The target is a bacterial macro domain-containing protein.

Target sequence: MDRVINKTKLSLLQGDITRQSTDAIVNAANSSLMGGGGVDGTIHRAGGPAILEECKQIVSRQGRLPTGEAVITTGGNLKARHVIHTVGPVWHGGQSGEPELLASAYRQSLRVTVANDLKSVSFPSLSTGAYGYPVGLAAAVALETVIDFLHQQESLEEVVFVLFDDATYQKYTQALEALLPETG

Starting minibinder sequence: DQEEIDDKMIDFNKSLKSDFFGEEYKGIDEFVSELSDFVYKELKKGTKNYKEVFKKEYKKLYKKYILQ

The predicted pose of the binder on its target:
Amino acid sequence: MDRVINKTKLSLLQGDITRQSTDAIVNAANSSLMGGGGVDGTIHRAGGPAILEECKQIVSRQGRLPTGEAVITTGGNLKARHVIHTVGPVWHGGQSGEPELLASAYRQSLRVTVANDLKSVSFPSLSTGAYGYPVGLAAAVALETVIDFLHQQESLEEVVFVLFDDATYQKYTQALEALLPETG
Amino acid sequence: DQEEIDDKMIDFNKSLKSDFFGEEYKGIDEFVSELSDFVYKELKKGTKNYKEVFKKEYKKLYKKYILQ
């Protein structure tokens, strides 16, 4: 499923983000940047040790990556040239600023993409795995944030959401159809 | 300590997904949101009888959002 916003193609795919050939892929990282399970573990495993070595250098210089922030590393052995690591919120029930922190994670990842002259980026569904963000709520925040960003710049050619399972993919499809209906 | 509380929330969120694996209930997002908010607030307060108050709130919210 796709839409064009401004000069950018926004796509939803079901699949494995580590196989994407976009200029960057986004990692659902934790604040330590030392790796973990889920998408994080898969990215480090597929990309090899260079990614973690750069993460260590970043933490050595600035400390832990705060929730809602993003940093860039090499893509190592991935087809993508770079990984953008971002930390989404742990779900506390929705009254602790989680929507704003999730939006910040997407926005900062896009800002880092543009700042590094990259033209394409692939996202997982941030915070909806072990962090517990309800998928339908997260999809709405994610797509609204990305669509708003894409209306305000012209350098990105492609943004892809690569969604691991069918249930998540369907929630994102429903949210995108609600935000950008195809009729007209 | 916020990091310890977040680790406990992650464990809770995993347990909750295990309880509802493969199920699609109309009120599931509202149930998860309100229950998570309750758990977070009790963890921040350091509630001593957490397990007892959790069981009561779980049943209340389950009736409200899941049993229709």

All structures and effects described here come from computational prediction and assessment of the binding interface, not from measurement.

Asp37→Asn, in the binder's second helix, leaves predicted affinity essentially unchanged. Both residues hydrogen-bond to the target's His92 backbone through their own backbone, a bond that needs no particular side chain. Packing shifts from the target's Gly93 to Gln95, and the starting design remains the current lead.

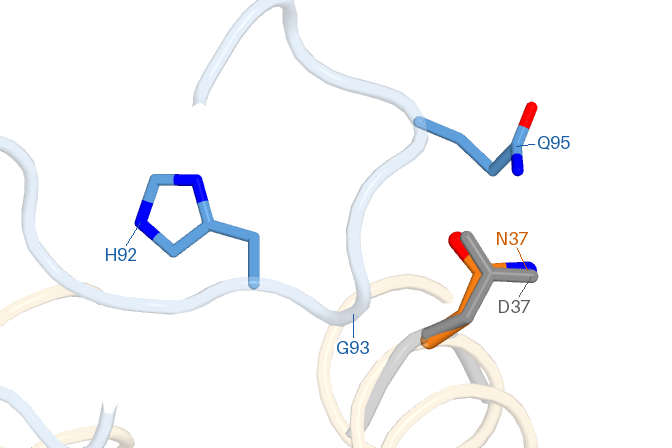
Asp37→Asn beside the target's His92, Gly93 and Gln95, with the old side chain gray, the new one orange and target residues blue. These views use one predicted model apiece and draw its polar contacts as dashes; the text follows the consensus of the predictions, so the two can differ.

Asn13→Asp, in the first helix, is computed to be strongly unfavorable. Asn13 hydrogen-bonds to the backbone of the target's Trp91 and Tyr131 and lies against Gly132, whereas the mutant cannot be placed reliably on the target. Asp is nearly the same shape, so the likely problem is a negative charge pressed against backbone with nothing to compensate it.

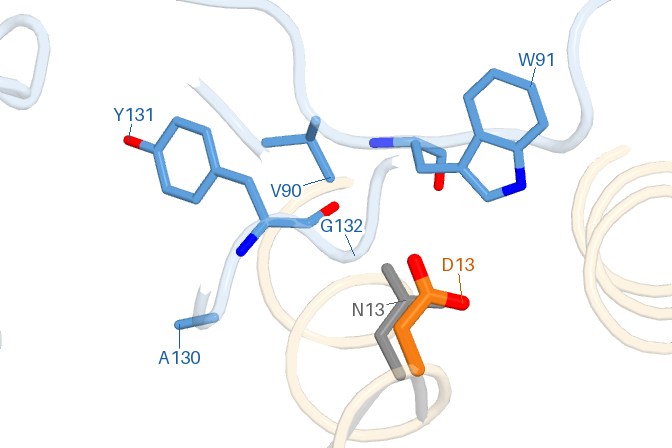
Asn13→Asp laid onto the earlier design's pose, near the target's Trp91, Tyr131 and Gly132.

With Ser33→Ile in the second helix, the modelled interface improves. Serine only grazes the target here, while isoleucine rests against its Trp91 and Leu137, two hydrophobic side chains that plausibly suit a larger nonpolar partner. The binder's Ser36 also gains a hydrogen bond to the target's Trp91, although Asp37 loses its backbone bond to the target's His92. This mutant becomes the current lead.

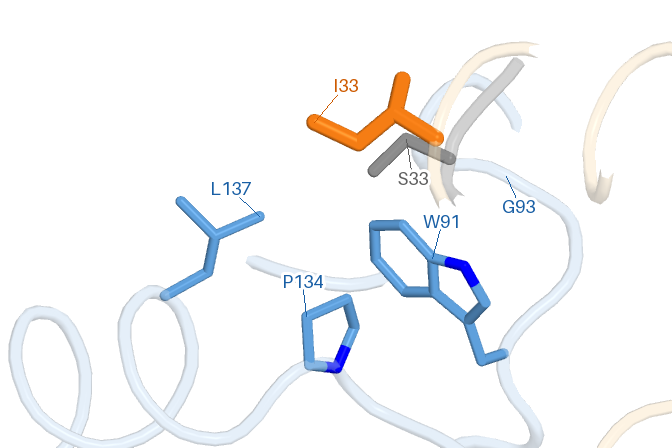
Ser33→Ile with the target's Trp91, Gly93, Pro134 and Leu137.

Asp37→Asn, now alongside Ile33, is computed to be neutral. Asp37 makes little contact in this background, and Asn lies against the target's Gly93 and hydrogen-bonds to its backbone. An extra bond at a flexible loop may be worth little, and the swap is not kept.

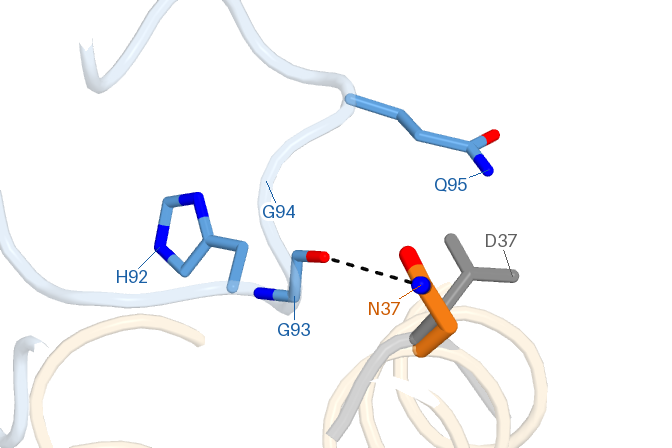
Asp37→Asn next to the target's loop from His92 to Gln95.

Predicted affinity holds level with Ile28→Glu/Asp37→Asn. Neither Ile nor Glu at position 28, in the second helix, has a consistent contact with the target, and Asn37 again bonds to the target's Gly93 backbone. The current lead stays as it is.

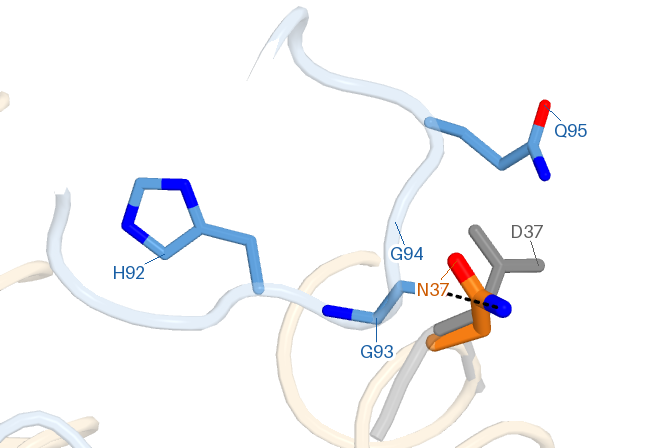
The Asp37→Asn swap of this pair, with the target's His92, Gly93, Gly94 and Gln95.

Glu23→Lys/Asp37→Asn is predicted to boost binding. Position 23 lies in a binder loop and makes no lasting target contact before or after, while Asn37 forms the same bond to the target's Gly93 that brought no gain alone. The difference points to Lys23, by itself or together with Asn37, but the contacts do not explain it. Both swaps join Ile33 in the current lead.

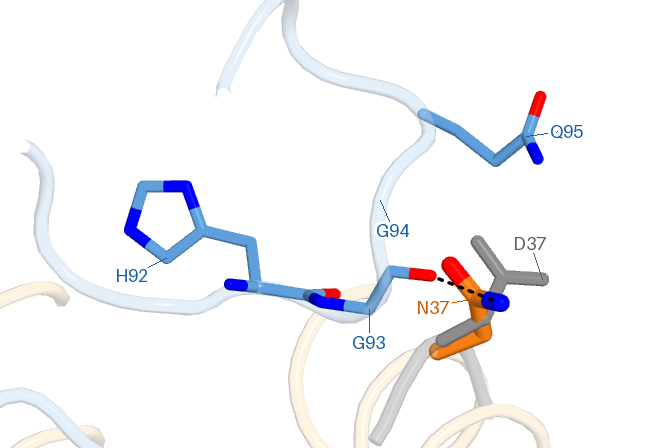
Asp37→Asn from this mutant, facing the target's His92 to Gln95.

The modelled interface deteriorates sharply with Glu3→Trp/Asp6→Phe, at the start of the first helix. In the current lead, Glu3 forms a salt bridge with the target's Arg64 and Asp6 hydrogen-bonds to its His92. The mutant has no dependable docked arrangement. Trading two acidic partners for bulky aromatics probably costs both interactions, though the damage cannot be divided between the swaps.

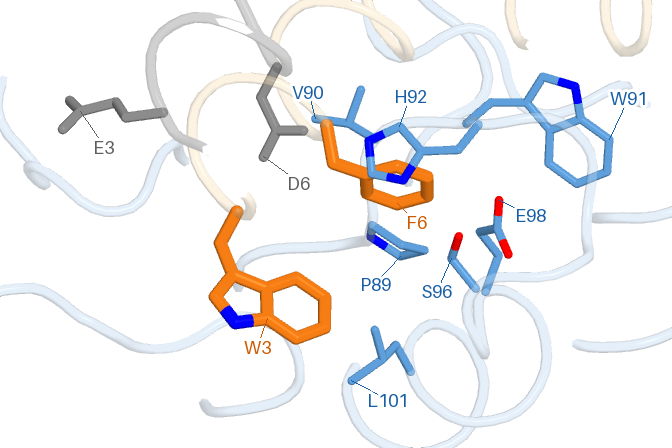
Glu3→Trp/Asp6→Phe laid onto the earlier design's pose, with target residues including Val90, Trp91 and His92.

Reverting with Ile33→Ser makes predicted affinity fall. Packing against the target's Trp91 and Leu137 dwindles to a light touch. The binder's Ser36 loses its bond to the target's Trp91, and Asn37 exchanges its bond to the target's Gly93 for the backbone bond to His92. This largely mirrors the forward swap, suggesting that Ile33 both supplies hydrophobic contact and sets how the second helix sits. Ile33 stays.

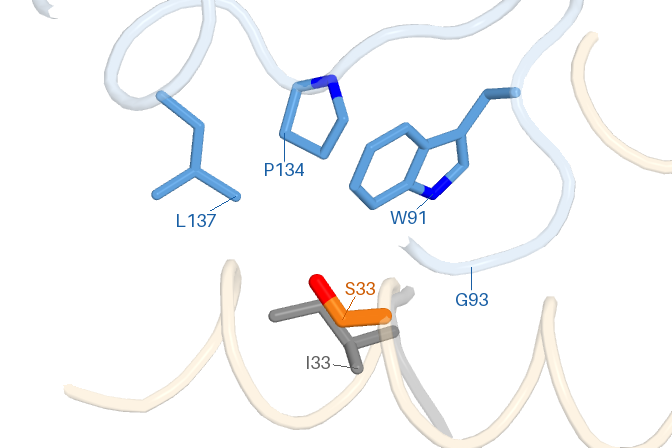
Ile33→Ser opposite the target's Trp91, Pro134 and Leu137.

Lys14→Gln, in the first helix, makes no appreciable difference to predicted binding. Both side chains lean on the target's Ala130, so the contact probably depends on their aliphatic stems more than on charge. The current lead keeps Lys14.

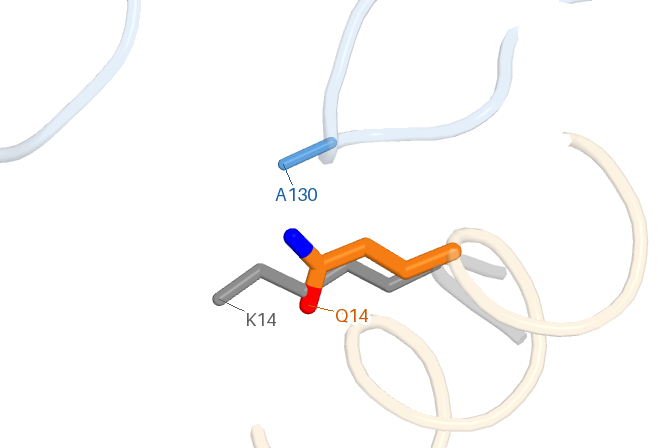
Lys14→Gln beside the target's Ala130.

Lys17→Glu/Ser36→Glu is predicted to diminish binding severely. In the current lead, Lys17 on the first helix hydrogen-bonds to the target's Thr128 backbone and lies against Gly129, while Ser36 on the second bonds to the target's Trp91. The model finds no convincing placement for the mutant. Glutamate cannot donate a bond to a backbone carbonyl as lysine can, and it may be too large for position 36. Either swap or both could be responsible.

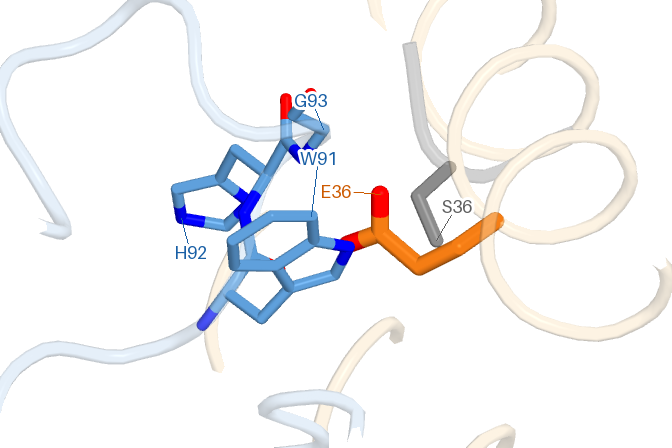
The Ser36→Glu swap of this pair, near the target's Trp91, His92 and Gly93.

Predicted affinity falls steeply with Ile10→Phe. Ile10, on the first helix, nestles among the target's Val90, Ala130 and Tyr131. Phenylalanine keeps the last two but loses Val90, and the salt bridge from the binder's Glu3 to the target's Arg64 also disappears. The ring probably fits this hollow poorly and displaces the helix, so hydrophobicity alone seems insufficient.

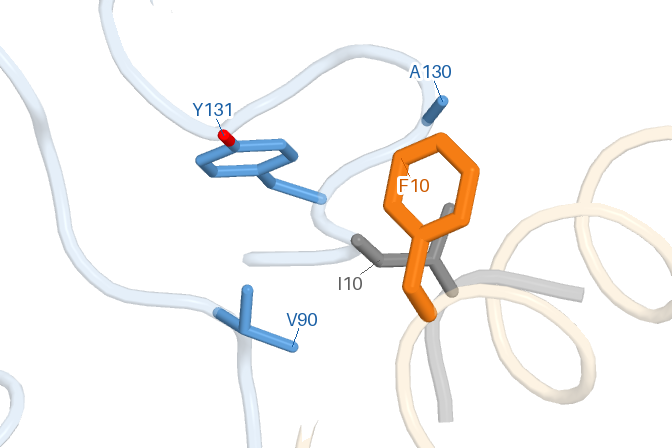
Ile10→Phe among the target's Val90, Ala130 and Tyr131.

Ile33→Pro is computed to be highly unfavorable. Proline still meets the target's Trp91 but no longer reaches Leu137, and the binder's Asn37 loses its bond to the target's Gly93. Like serine, it covers less of the hydrophobic patch. It also lacks the backbone NH that a helix relies on, which may explain the larger loss.

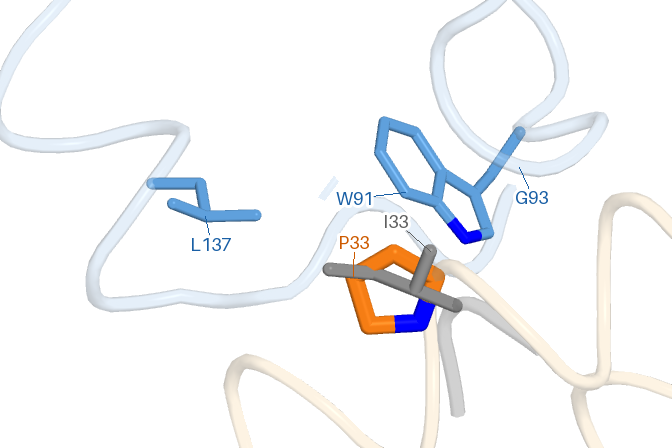
Ile33→Pro with the target's Trp91, Gly93 and Leu137.

The modelled interface is about as good with Lys17→Arg. Arginine preserves the hydrogen bond to the target's Thr128 backbone while giving up the packing on Gly129. Either long, positively charged donor appears to serve, and Lys17 is retained.

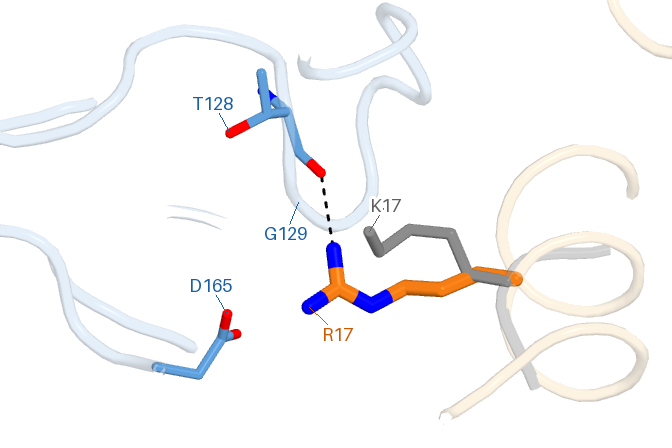
Lys17→Arg near the target's Thr128, Gly129 and Asp165.

With Glu3→Arg/Ser36→Asn, predicted affinity drops markedly. Arg3 touches the target's Arg64, putting two positive charges together where there was a salt bridge. Asn36 lies against the target's Trp91 without the hydrogen bond that serine makes. Both changes are plausible costs, and neither is tested alone.

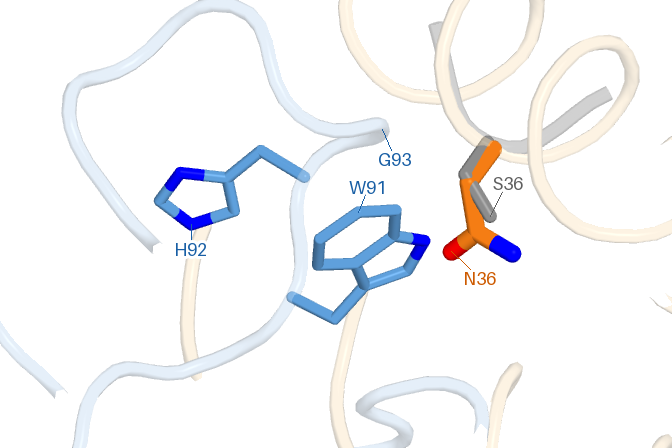
The Ser36→Asn swap of this pair, beside the target's Trp91, His92 and Gly93.

Lys14→Phe/Tyr40→Thr is computed to be unfavorable. Phe14 hardly reaches the target's Ala130, which lysine packs against. In the second helix, Thr40 stays in contact with the target's His92 and adds hydrogen bonds to its side chain and backbone. Those bonds apparently fail to make up for the lost tyrosine ring, the weaker contact at position 14, or both.

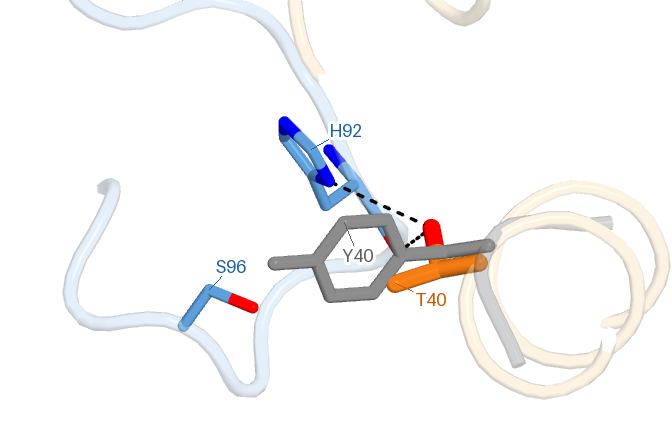
The Tyr40→Thr swap of this pair, with the target's His92 and Ser96.

Tyr40→Val is predicted to diminish binding. Valine still touches the target's His92, but a short branched side chain presumably covers the imidazole less well than an aromatic ring. Threonine is similar in shape, so the same shortfall may affect the previous mutant. Tyr40 remains in the current lead.

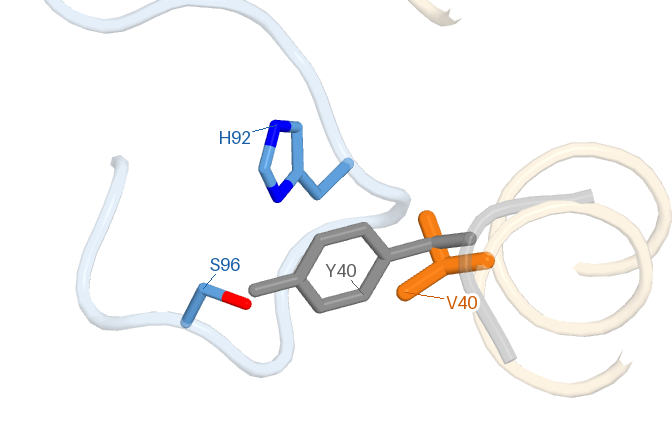
Tyr40→Val next to the target's His92 and Ser96.

Predicted affinity rises with Asn13→Ser. Asparagine hydrogen-bonds to the backbone of the target's Trp91 and Tyr131 and packs against Tyr131 and Gly132, whereas serine only brushes Ala130, Tyr131 and Gly132. The contacts do not account for the gain, though a smaller neutral residue may ease a tight fit. Since these bonds prove dispensable, the result with Asp13 more likely reflects its charge than missing bonds. Ser13 is carried forward.

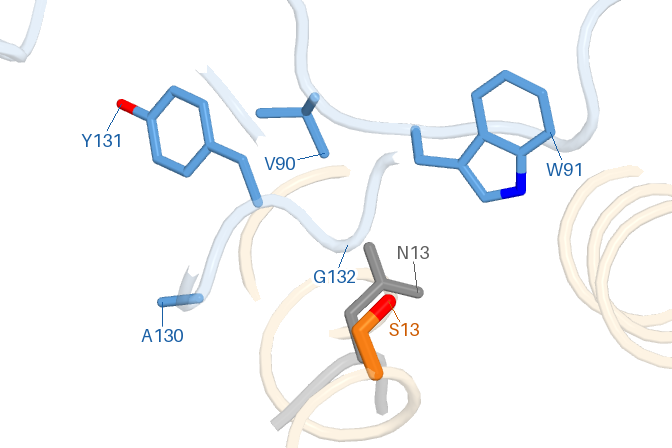
Asn13→Ser near the target's Trp91, Ala130, Tyr131 and Gly132.

The best design overall carries Asn13→Ser/Glu23→Lys/Ser33→Ile/Asp37→Asn. Its interface is confidently modelled and is computed to be far more favorable than that of the starting design.

Final sequence: DQEEIDDKMIDFSKSLKSDFFGKEYKGIDEFVIELSNFVYKELKKGTKNYKEVFKKEYKKLYKKYILQ

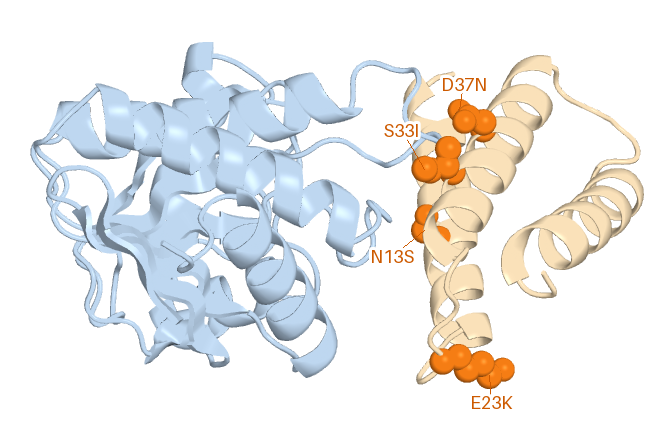
The whole final complex, with the target pale blue, the binder pale orange and side chains that differ from the start as orange spheres.

Against this target, the predictions favor a binder that holds the loops around Trp91 and Ala130 with well-fitted nonpolar side chains. The binder's Ile10 suits the target's Val90, Ala130 and Tyr131, and Ile33 spans the target's Trp91 and Leu137. Aromatic Tyr40 is preferred against the target's His92, which the binder's Met9 also touches. Binder position 13 does best small and neutral, position 14 accepts Lys or Gln, and position 17 accepts Lys or Arg as a donor to the target's Thr128 backbone.

The predictions also favor keeping Glu3, Asp6 and Ser36 as partners for the target's Arg64, His92 and Trp91, respectively, although that evidence comes only from paired swaps. Lys23 with Asn37 helps for reasons that remain unclear. The choices to avoid in the binder are Phe at 10, Asp at 13, Ser or Pro at 33, Val at 40, and probably a positive charge facing the target's Arg64. Added hydrogen bonds do not reliably raise predicted affinity here, and fit and charge appear to be better guides.